# Mutating a nanobody against a bacterial translation initiation factor

The target, a bacterial translation initiation factor or one domain of it: MAKLRIEKAGRGGKTVTVVDGLPRNEVFLRELLQELKRACGCGGAVRETAIELQGDLRDRVRDHLTGKGHAVKG

The starting nanobody, numbered sequentially along the chain: QVQLQESGGGLVQAGGSLRLSCAVSGSSGESLSMDWYRQAPGKQRELVASLILGVMRLYADSVKGRFTITRDNAKNTVYLQMNSLKPEDTAVYYCHALYYDEYNPSKQVDYWGQGTQVTVSS

Modelled complex:
């Protein structure tokens, strides 16, 4: 189950969307990151076993993941 | 306890084909991924192919178009079909699986097979 949350990054408090709970497979996470960056028009990175996207993108990420058949919380 | 047993490795000439099998036993649920890794002497182990959530097939760039991962659900067995083999494919091939932890579903547990040698001669 994918888990979405918001975090504030650094002293500036920039909002990031964190996608967690995904299978920790390096090829899968890398390819999903590229899909999400294109779908959301944002920057992002894989951090350990989570995907981190710049901005509050929970609605767009939820729509993309549920459209691919993933269960989403958050 | 999940156990993975590989078979099908061996010696093959360049341009040939080989099919690896990974029999899965002891599972109580569906895997998050079933994967093939390989490791050549003196090199880091690398991901070769993955079957994600039983449906999505992913491949390393070096094997795309030549290798195919499949699953036979009735036999609970995952296969790696390797075609157009090259000497560079010589490695020990490992079956790998990810499952949610039985007691903490926010954790994922790795299971590994013992490995099977594939040697591709020129």
């Amino acid at each position: 189950m994918a888990k979405l949350r918001i975090e504030k990054a650094g002293r500036g408090g920039k909002t990031v969307t964190v996608v967690d709970g995904l299978p920790r497979n390096e090829v899968f996470l890398r390819e999903l990151l590229q899909e999400l960056k294109r779908a959301c028009g944002c920057g992002g990175a894989v951090r350990e076993t989570a995907i981190e996207l710049q901005g509050d993108l929970r609605d767009r990420v939820r729509d993309h993941l549920t459209g691919k058949g993933h269960a989403v919380k958050g | 306890q999940v156990q993975l047993q590989e078979s099908g490795g061996g010696l093959v000439q360049a341009g040939g084909s080989l099919r690896l099998s990974c029999a899965v036993s002891g599972s109580s649920g569906e895997s998050l991924s079933m994967d093939w890794y390989r490791q050549a002497p003196g090199k880091q182990r690398e991901l070769v192919a993955s079957l994600i959530l039983g449906v999505m097939r992913l491949y390393a760039d070096s094997v795309k178009g030549r290798f195919t991962i499949t699953r036979d659900n009735a036999k609970n067995t995952v296969y790696l079909q390797m075609n157009s083999l090259k000497p560079e494919d010589t490695a020990v091939y490992y079956c790998h699986a990810l499952y949610y932890d039985e007691y903490n579903p926010s954790k994922q547990v790795d299971y590994w097979g013992q490995g099977t040698q594939v040697t591709v001669s020129s």

All structures and outcomes here come from computation, not from experiment.

## Round 1: Leu98 and Asp110

In the binder's CDR3, Leu98 rests against Arg24 of a target loop, and Asp110 forms a salt bridge with the same arginine. Does mutating leucine 98 to valine and aspartate 110 to glutamine improve predicted binding?

No, it makes predicted binding worse, and the starting design remains the running best. The complex cannot be modelled reliably, so the new contacts are unknown. Valine is shorter and glutamine is uncharged, so either could loosen the hold on Arg24.

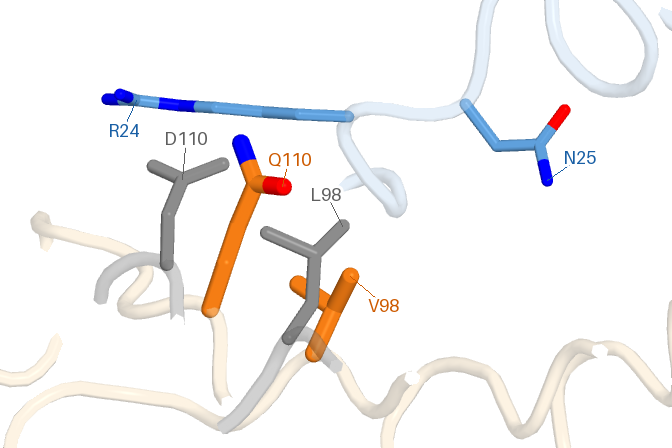
Leucine 98 to valine and aspartate 110 to glutamine near target Arg24 and Asn25, with old side chains gray, new ones orange and target residues blue. These views use one predicted model apiece and draw its polar contacts as dashes; some don't hold up in repeat predictions, and the text doesn't count them.

## Round 2: Leu98

How should a variant with only leucine 98 to histidine, at that same contact with target Arg24, rank against the running best?

Below it in predicted binding, so leucine stays. Again no dependable binding arrangement emerges. A rigid, polar ring may be a poor substitute for leucine against the hydrocarbon stretch of the arginine side chain.

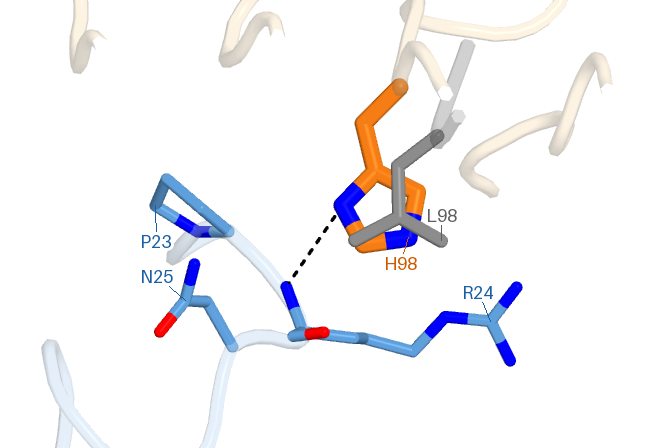
Leucine 98 to histidine, with target Pro23, Arg24 and Asn25.

## Round 3: Ser106

The binder's Ser106, in CDR3, only grazes Lys3 on a target strand. Suppose serine 106 to alanine were introduced. What would happen to binding?

Little change is predicted, and serine is kept. Alanine makes no lasting contact with the target, and the serine hydroxyl probably contributed little.

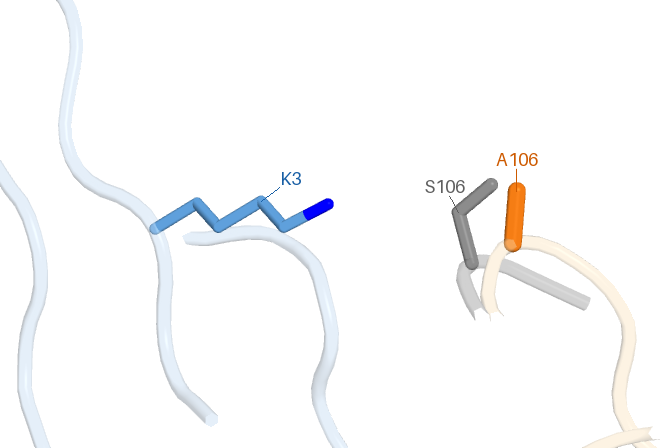
Serine 106 to alanine, with target Lys3.

## Round 4: Tyr100 and Asp110

The binder's Tyr100, in CDR3, hydrogen-bonds to the backbone of target Met1, while Asp110 pairs with target Arg24. Does tyrosine 100 to tryptophan, together with aspartate 110 to glutamate, strengthen or weaken the modelled complex?

It weakens the modelled complex, whose geometry becomes uncertain, and neither mutation is kept. Tryptophan adds bulk, and glutamate holds the same charge farther out. Either might fit poorly, but this round cannot separate them.

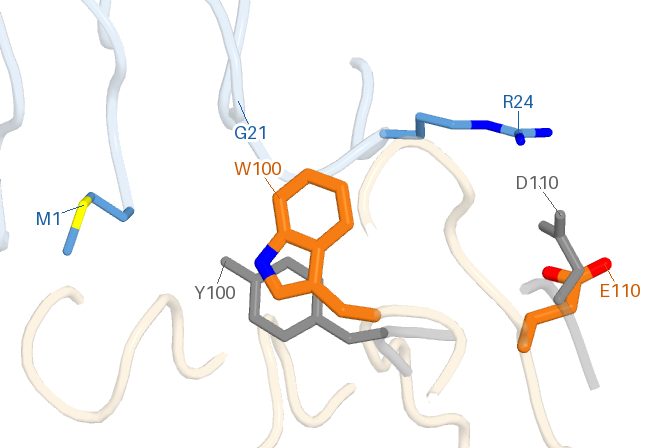
Tyrosine 100 to tryptophan and aspartate 110 to glutamate, with target Met1, Gly21 and Arg24.

## Round 5: Tyr100

Now take only the binder residue that bonds to the backbone of target Met1. Is tyrosine 100 to leucine expected to leave the target bound more firmly than the running best does?

Yes, more firmly in the prediction, and this becomes the running best. Leu100 itself has no consistent target contact. Elsewhere, binder Ser33 settles against target Pro23 and binder Val55 against target His70, while framework Leu47 leaves target Val27. Removing the aromatic ring may let the nanobody seat itself differently, which seems to outweigh the lost hydrogen bond.

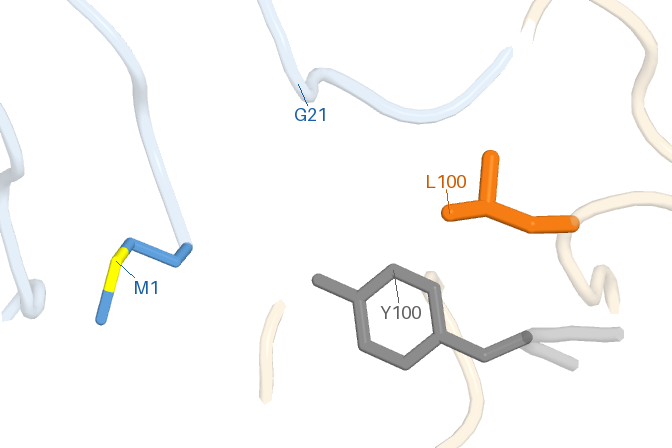
Tyrosine 100 to leucine, with target Met1 and Gly21.

## Round 6: Ser31 and Lys107

Neither the binder's Ser31 in CDR1 nor its Lys107 in CDR3 touches the target consistently. How would binding shift if the binder took on serine 31 to valine and lysine 107 to arginine?

It is predicted to strengthen, and both mutations join Leu100 in the running best. The new side chains also lack stable target contacts, but binder Glu30 now lies against target Met1 and hydrogen-bonds to its backbone. An indirect change in loop shape is plausible, though neither mutation can be credited alone.

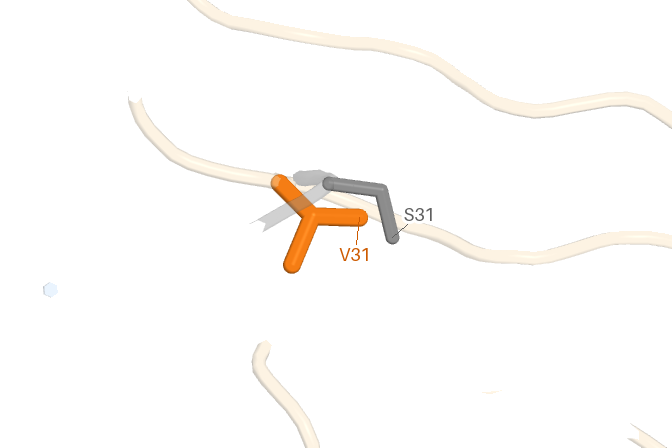
Serine 31 to valine, with no target residue close enough to draw.

## Round 7: Ile52

The binder's Ile52, in CDR2, nestles against the target's loop residue Pro23 and helix residue Phe28. Does isoleucine 52 to methionine improve predicted binding?

No, the prediction is roughly neutral, so isoleucine stays. Methionine keeps those contacts and reaches target Asn25, while binder Ser33 slips off Pro23. A flexible hydrophobic chain appears to serve this nonpolar patch about as well as a branched one.

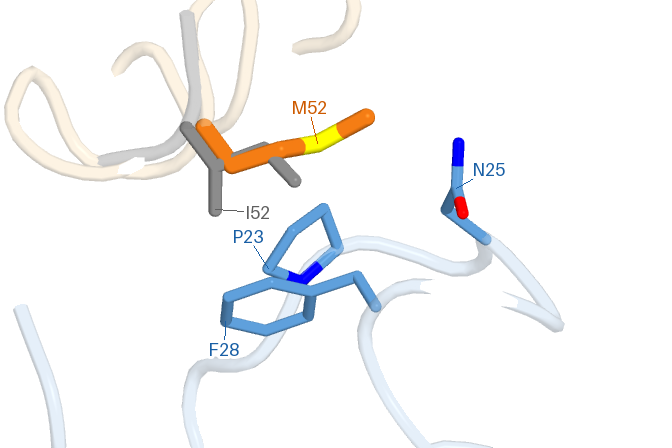
Isoleucine 52 to methionine, with target Pro23, Asn25 and Phe28.

## Round 8: Ile52

At the same contact with target Pro23 and Phe28, how should the isoleucine 52 to tyrosine variant rank against the running best?

Far below it in predicted binding, and it is dropped. The nanobody can no longer be placed on the target with confidence. A broad, rigid ring probably suits this space less well than an aliphatic chain.

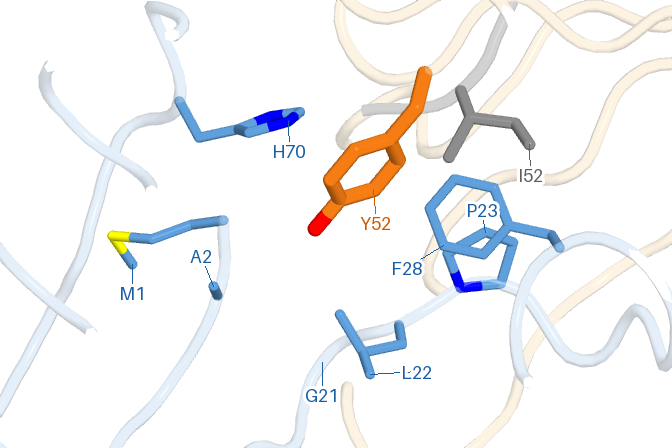
Isoleucine 52 to tyrosine, with target residues including Pro23, Phe28 and His70.

## Round 9: Glu30 and Leu100

In the running best, CDR1's Glu30 lies against target Met1 and bonds to its backbone, while Leu100 just brushes target Lys3. Suppose glutamate 30 to serine and leucine 100 to methionine were introduced. What would happen to binding?

It is predicted to weaken sharply, so both are discarded. Neither new residue keeps in contact with the target. Binder Ser33, Leu53 and Val55 lose their packing on target Pro23, His70 and Gly69, respectively, although binder Leu47 regains target Val27. Serine may be too short to reach Met1, but the methionine could also be responsible.

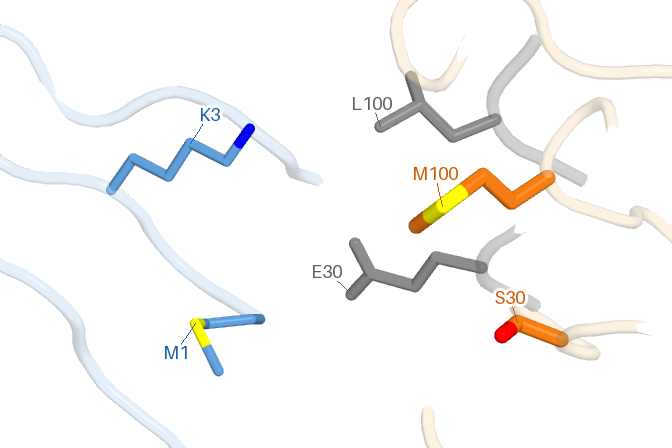
Glutamate 30 to serine and leucine 100 to methionine, with target Met1 and Lys3.

## Round 10: Ser50

The binder's Ser50, in CDR2, hydrogen-bonded to target Asn25 in the starting design but now only skims it. Does serine 50 to valine strengthen or weaken the modelled complex?

It greatly weakens the modelled complex, and serine stays. Valine also skims Asn25. Binder Leu47 and Leu58 gain contacts with target Val27 and Glu31, respectively, while binder Ser33 loses Pro23. These shifts do not explain so large a drop, though a branched, nonpolar group may sit badly beside the asparagine's amide.

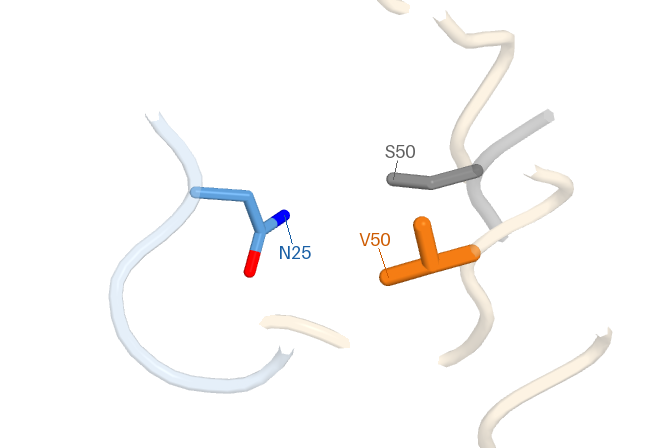
Serine 50 to valine, with target Asn25.

## Round 11: Leu98

The binder's Leu98 still leans on target Arg24. Is leucine 98 to asparagine expected to leave the target bound more firmly than the running best does?

No, far less firmly in the prediction, so leucine remains. Asparagine makes only glancing contact with target Pro23 and Arg24, and the backbone of binder Gln108 loses its hydrogen bond to Arg24. Together with the histidine result, this suggests that leucine's shape and nonpolar surface support the surrounding polar contacts.

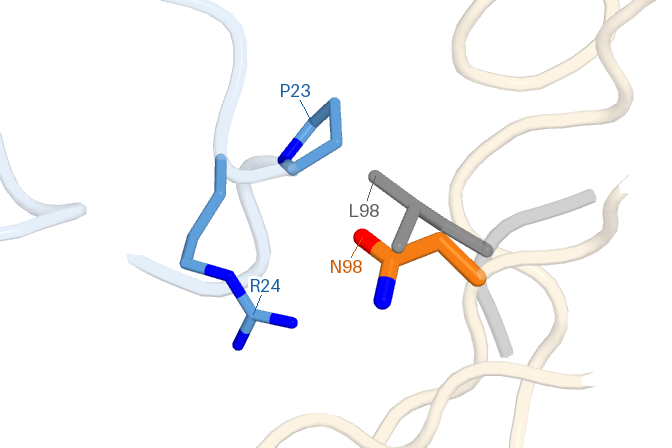
Leucine 98 to asparagine, with target Pro23 and Arg24.

## Round 12: Gln108

The binder's Gln108, in CDR3, hydrogen-bonds to the backbone of target Leu22 and Arg24, lies against Pro23 and Arg24, and also bonds to Arg24 through its own backbone. How would binding shift if the binder took on glutamine 108 to aspartate?

It is predicted to weaken severely, with no trustworthy model of the complex, and glutamine is retained. Aspartate might seem a good partner for arginine, but it is shorter and its side chain cannot donate hydrogen bonds. It probably cannot reproduce glutamine's fit to the target backbone.

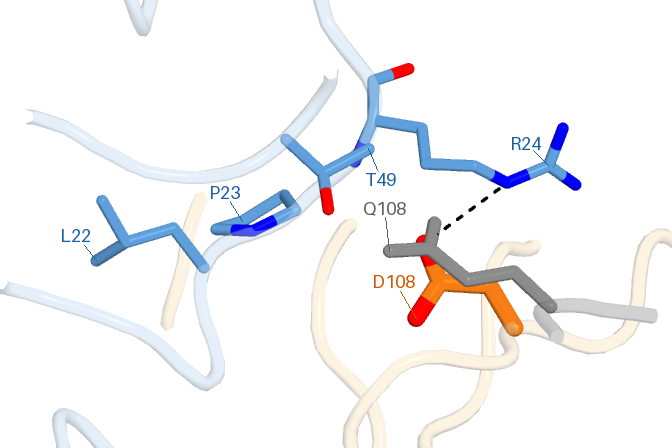
Glutamine 108 to aspartate, with target Leu22, Pro23, Arg24 and Thr49.

## Round 13: Met56

The binder's Met56, in CDR2, rests on Phe28 of the target helix. Does methionine 56 to arginine improve predicted binding?

Yes, predicted binding improves greatly, and Arg56 enters the running best. It keeps the Phe28 contact and forms salt bridges with target Glu31 and Glu35. Arginine probably suits this helix because its long chain can cover the aromatic ring while its positive tip reaches the acidic side chains.

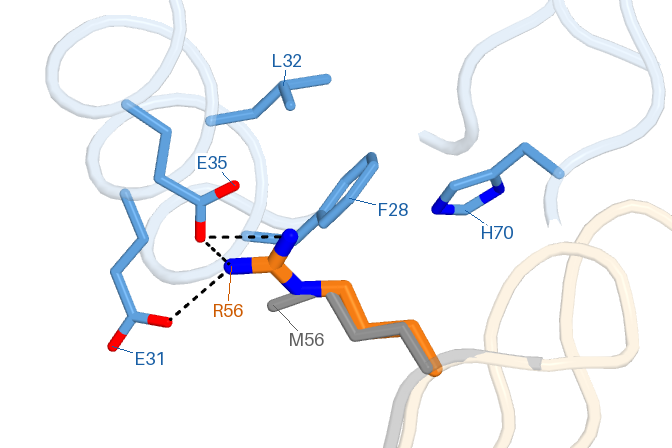
Methionine 56 to arginine, with target residues including Phe28, Glu31 and Glu35.

## Round 14: Ser33

The binder's Ser33, in CDR1, sits against target Pro23. How should the serine 33 to phenylalanine variant rank against the running best?

Far below it in predicted binding, so serine stays. No convincing bound arrangement is found. Aromatic rings often stack well on proline, but this position probably has too little room for one.

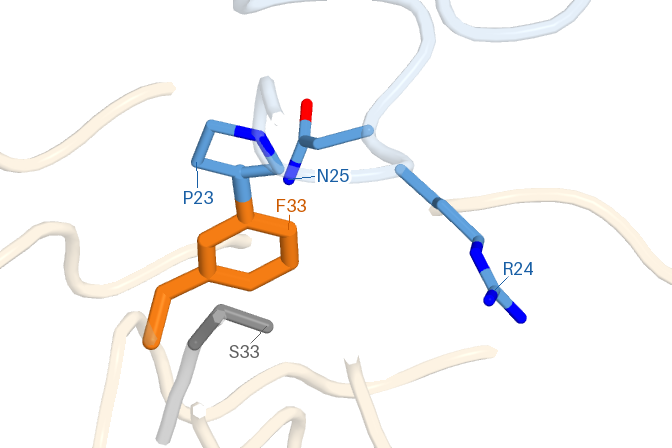
Serine 33 to phenylalanine, with target Pro23, Arg24 and Asn25.

## Round 15: Ile52 and Leu100

With Arg56 in place, the binder's Ile52 still contacts target Pro23 and Phe28, and its Leu100 lightly touches target Lys3. Suppose isoleucine 52 to tyrosine and leucine 100 to arginine were introduced. What would happen to binding?

A large weakening is predicted, and neither is kept. Tyrosine contacts target Pro23, Asn25 and Phe28 and hydrogen-bonds to Asn25, while Arg100 brings positive charge close to the positive Lys3. Binder Leu98 gains Pro23, but binder Ser33 loses it and binder Leu58 loses Phe28. Crowding by the ring, charge repulsion or both could be responsible.

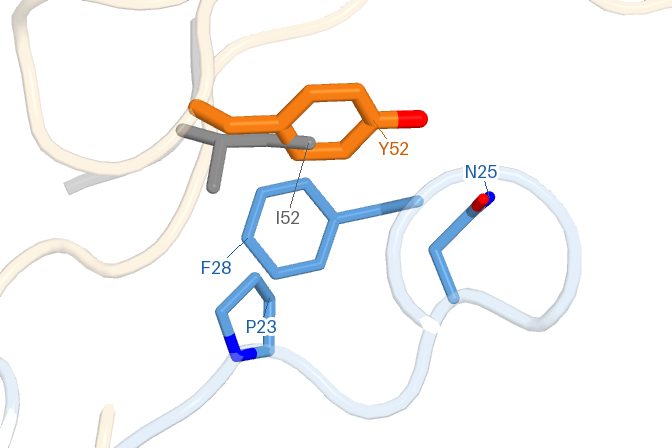
Isoleucine 52 to tyrosine, with target Pro23, Asn25 and Phe28.

## Round 16: Ile52 and Leu100

Start again from binder Ile52 against target Pro23 and Phe28, and Leu100 beside target Lys3. Does isoleucine 52 to leucine, together with leucine 100 to arginine, strengthen or weaken the modelled complex?

It does neither in the prediction, so the running best stands. Leu52 contacts target Pro23, Asn25 and Phe28, and Arg100 again lies near Lys3. Binder Leu58 gains target Val27, while binder Ser33 loses Pro23. This variant differs from the previous one only at position 52, which points to tyrosine as the main cause of that drop, despite its hydrogen bond.

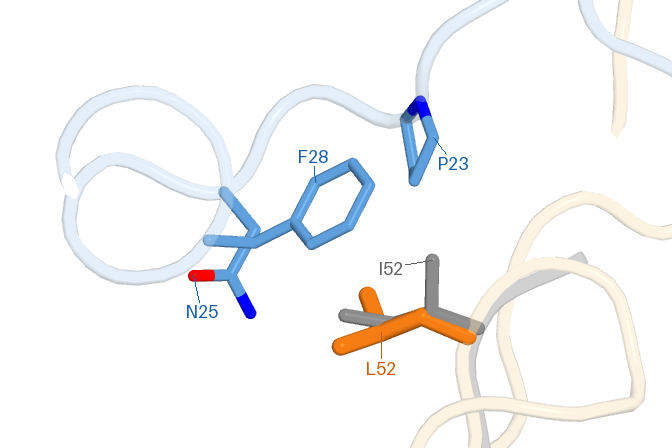
Isoleucine 52 to leucine, with target Pro23, Asn25 and Phe28.

## The overall best design

The best design comes from round 13 and carries serine 31 to valine, methionine 56 to arginine, tyrosine 100 to leucine and lysine 107 to arginine. It has a confidently modelled interface and is predicted to bind far better than the starting nanobody.

Its sequence: QVQLQESGGGLVQAGGSLRLSCAVSGSSGEVLSMDWYRQAPGKQRELVASLILGVRRLYADSVKGRFTITRDNAKNTVYLQMNSLKPEDTAVYYCHALYLDEYNPSRQVDYWGQGTQVTVSS

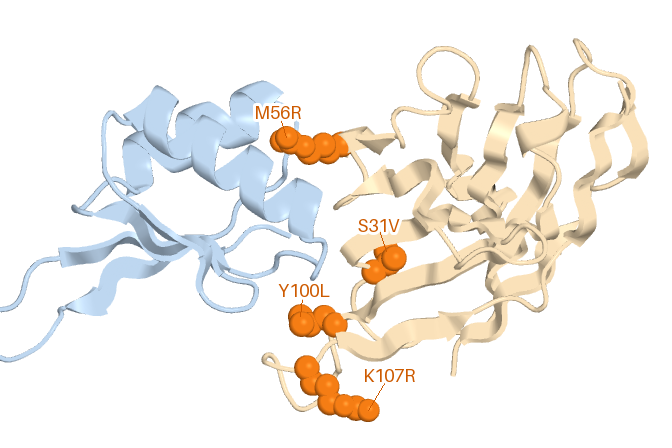
The whole final complex, with the target pale blue, the binder pale orange and side chains that differ from the start as orange spheres.

## What this target wants from a binder

Along the target loop from Leu22 to Arg24, the predictions favor a nonpolar leucine at binder position 98 and a glutamine at 108 to bond with the backbone. Binder Asp110 supplies a salt bridge to Arg24, though it was never changed alone.

At the target helix, they favor arginine at binder position 56, covering Phe28 and pairing with Glu31 and Glu35. Position 52 suits a medium-sized aliphatic chain against Pro23 and Phe28.

Around these contacts, binder Leu32, Ser33, Leu53, Val55 and Leu58 pack against the target, and Glu30 holds target Met1. The predictions prefer leucine to tyrosine at binder position 100, and small serines at 33 and 50.

They disfavor aromatic bulk at binder positions 33 and 52, valine at 50, polar replacements at 98 and aspartate at 108. An added contact is no guarantee of better predicted binding, since the side chain must also fit its neighbors.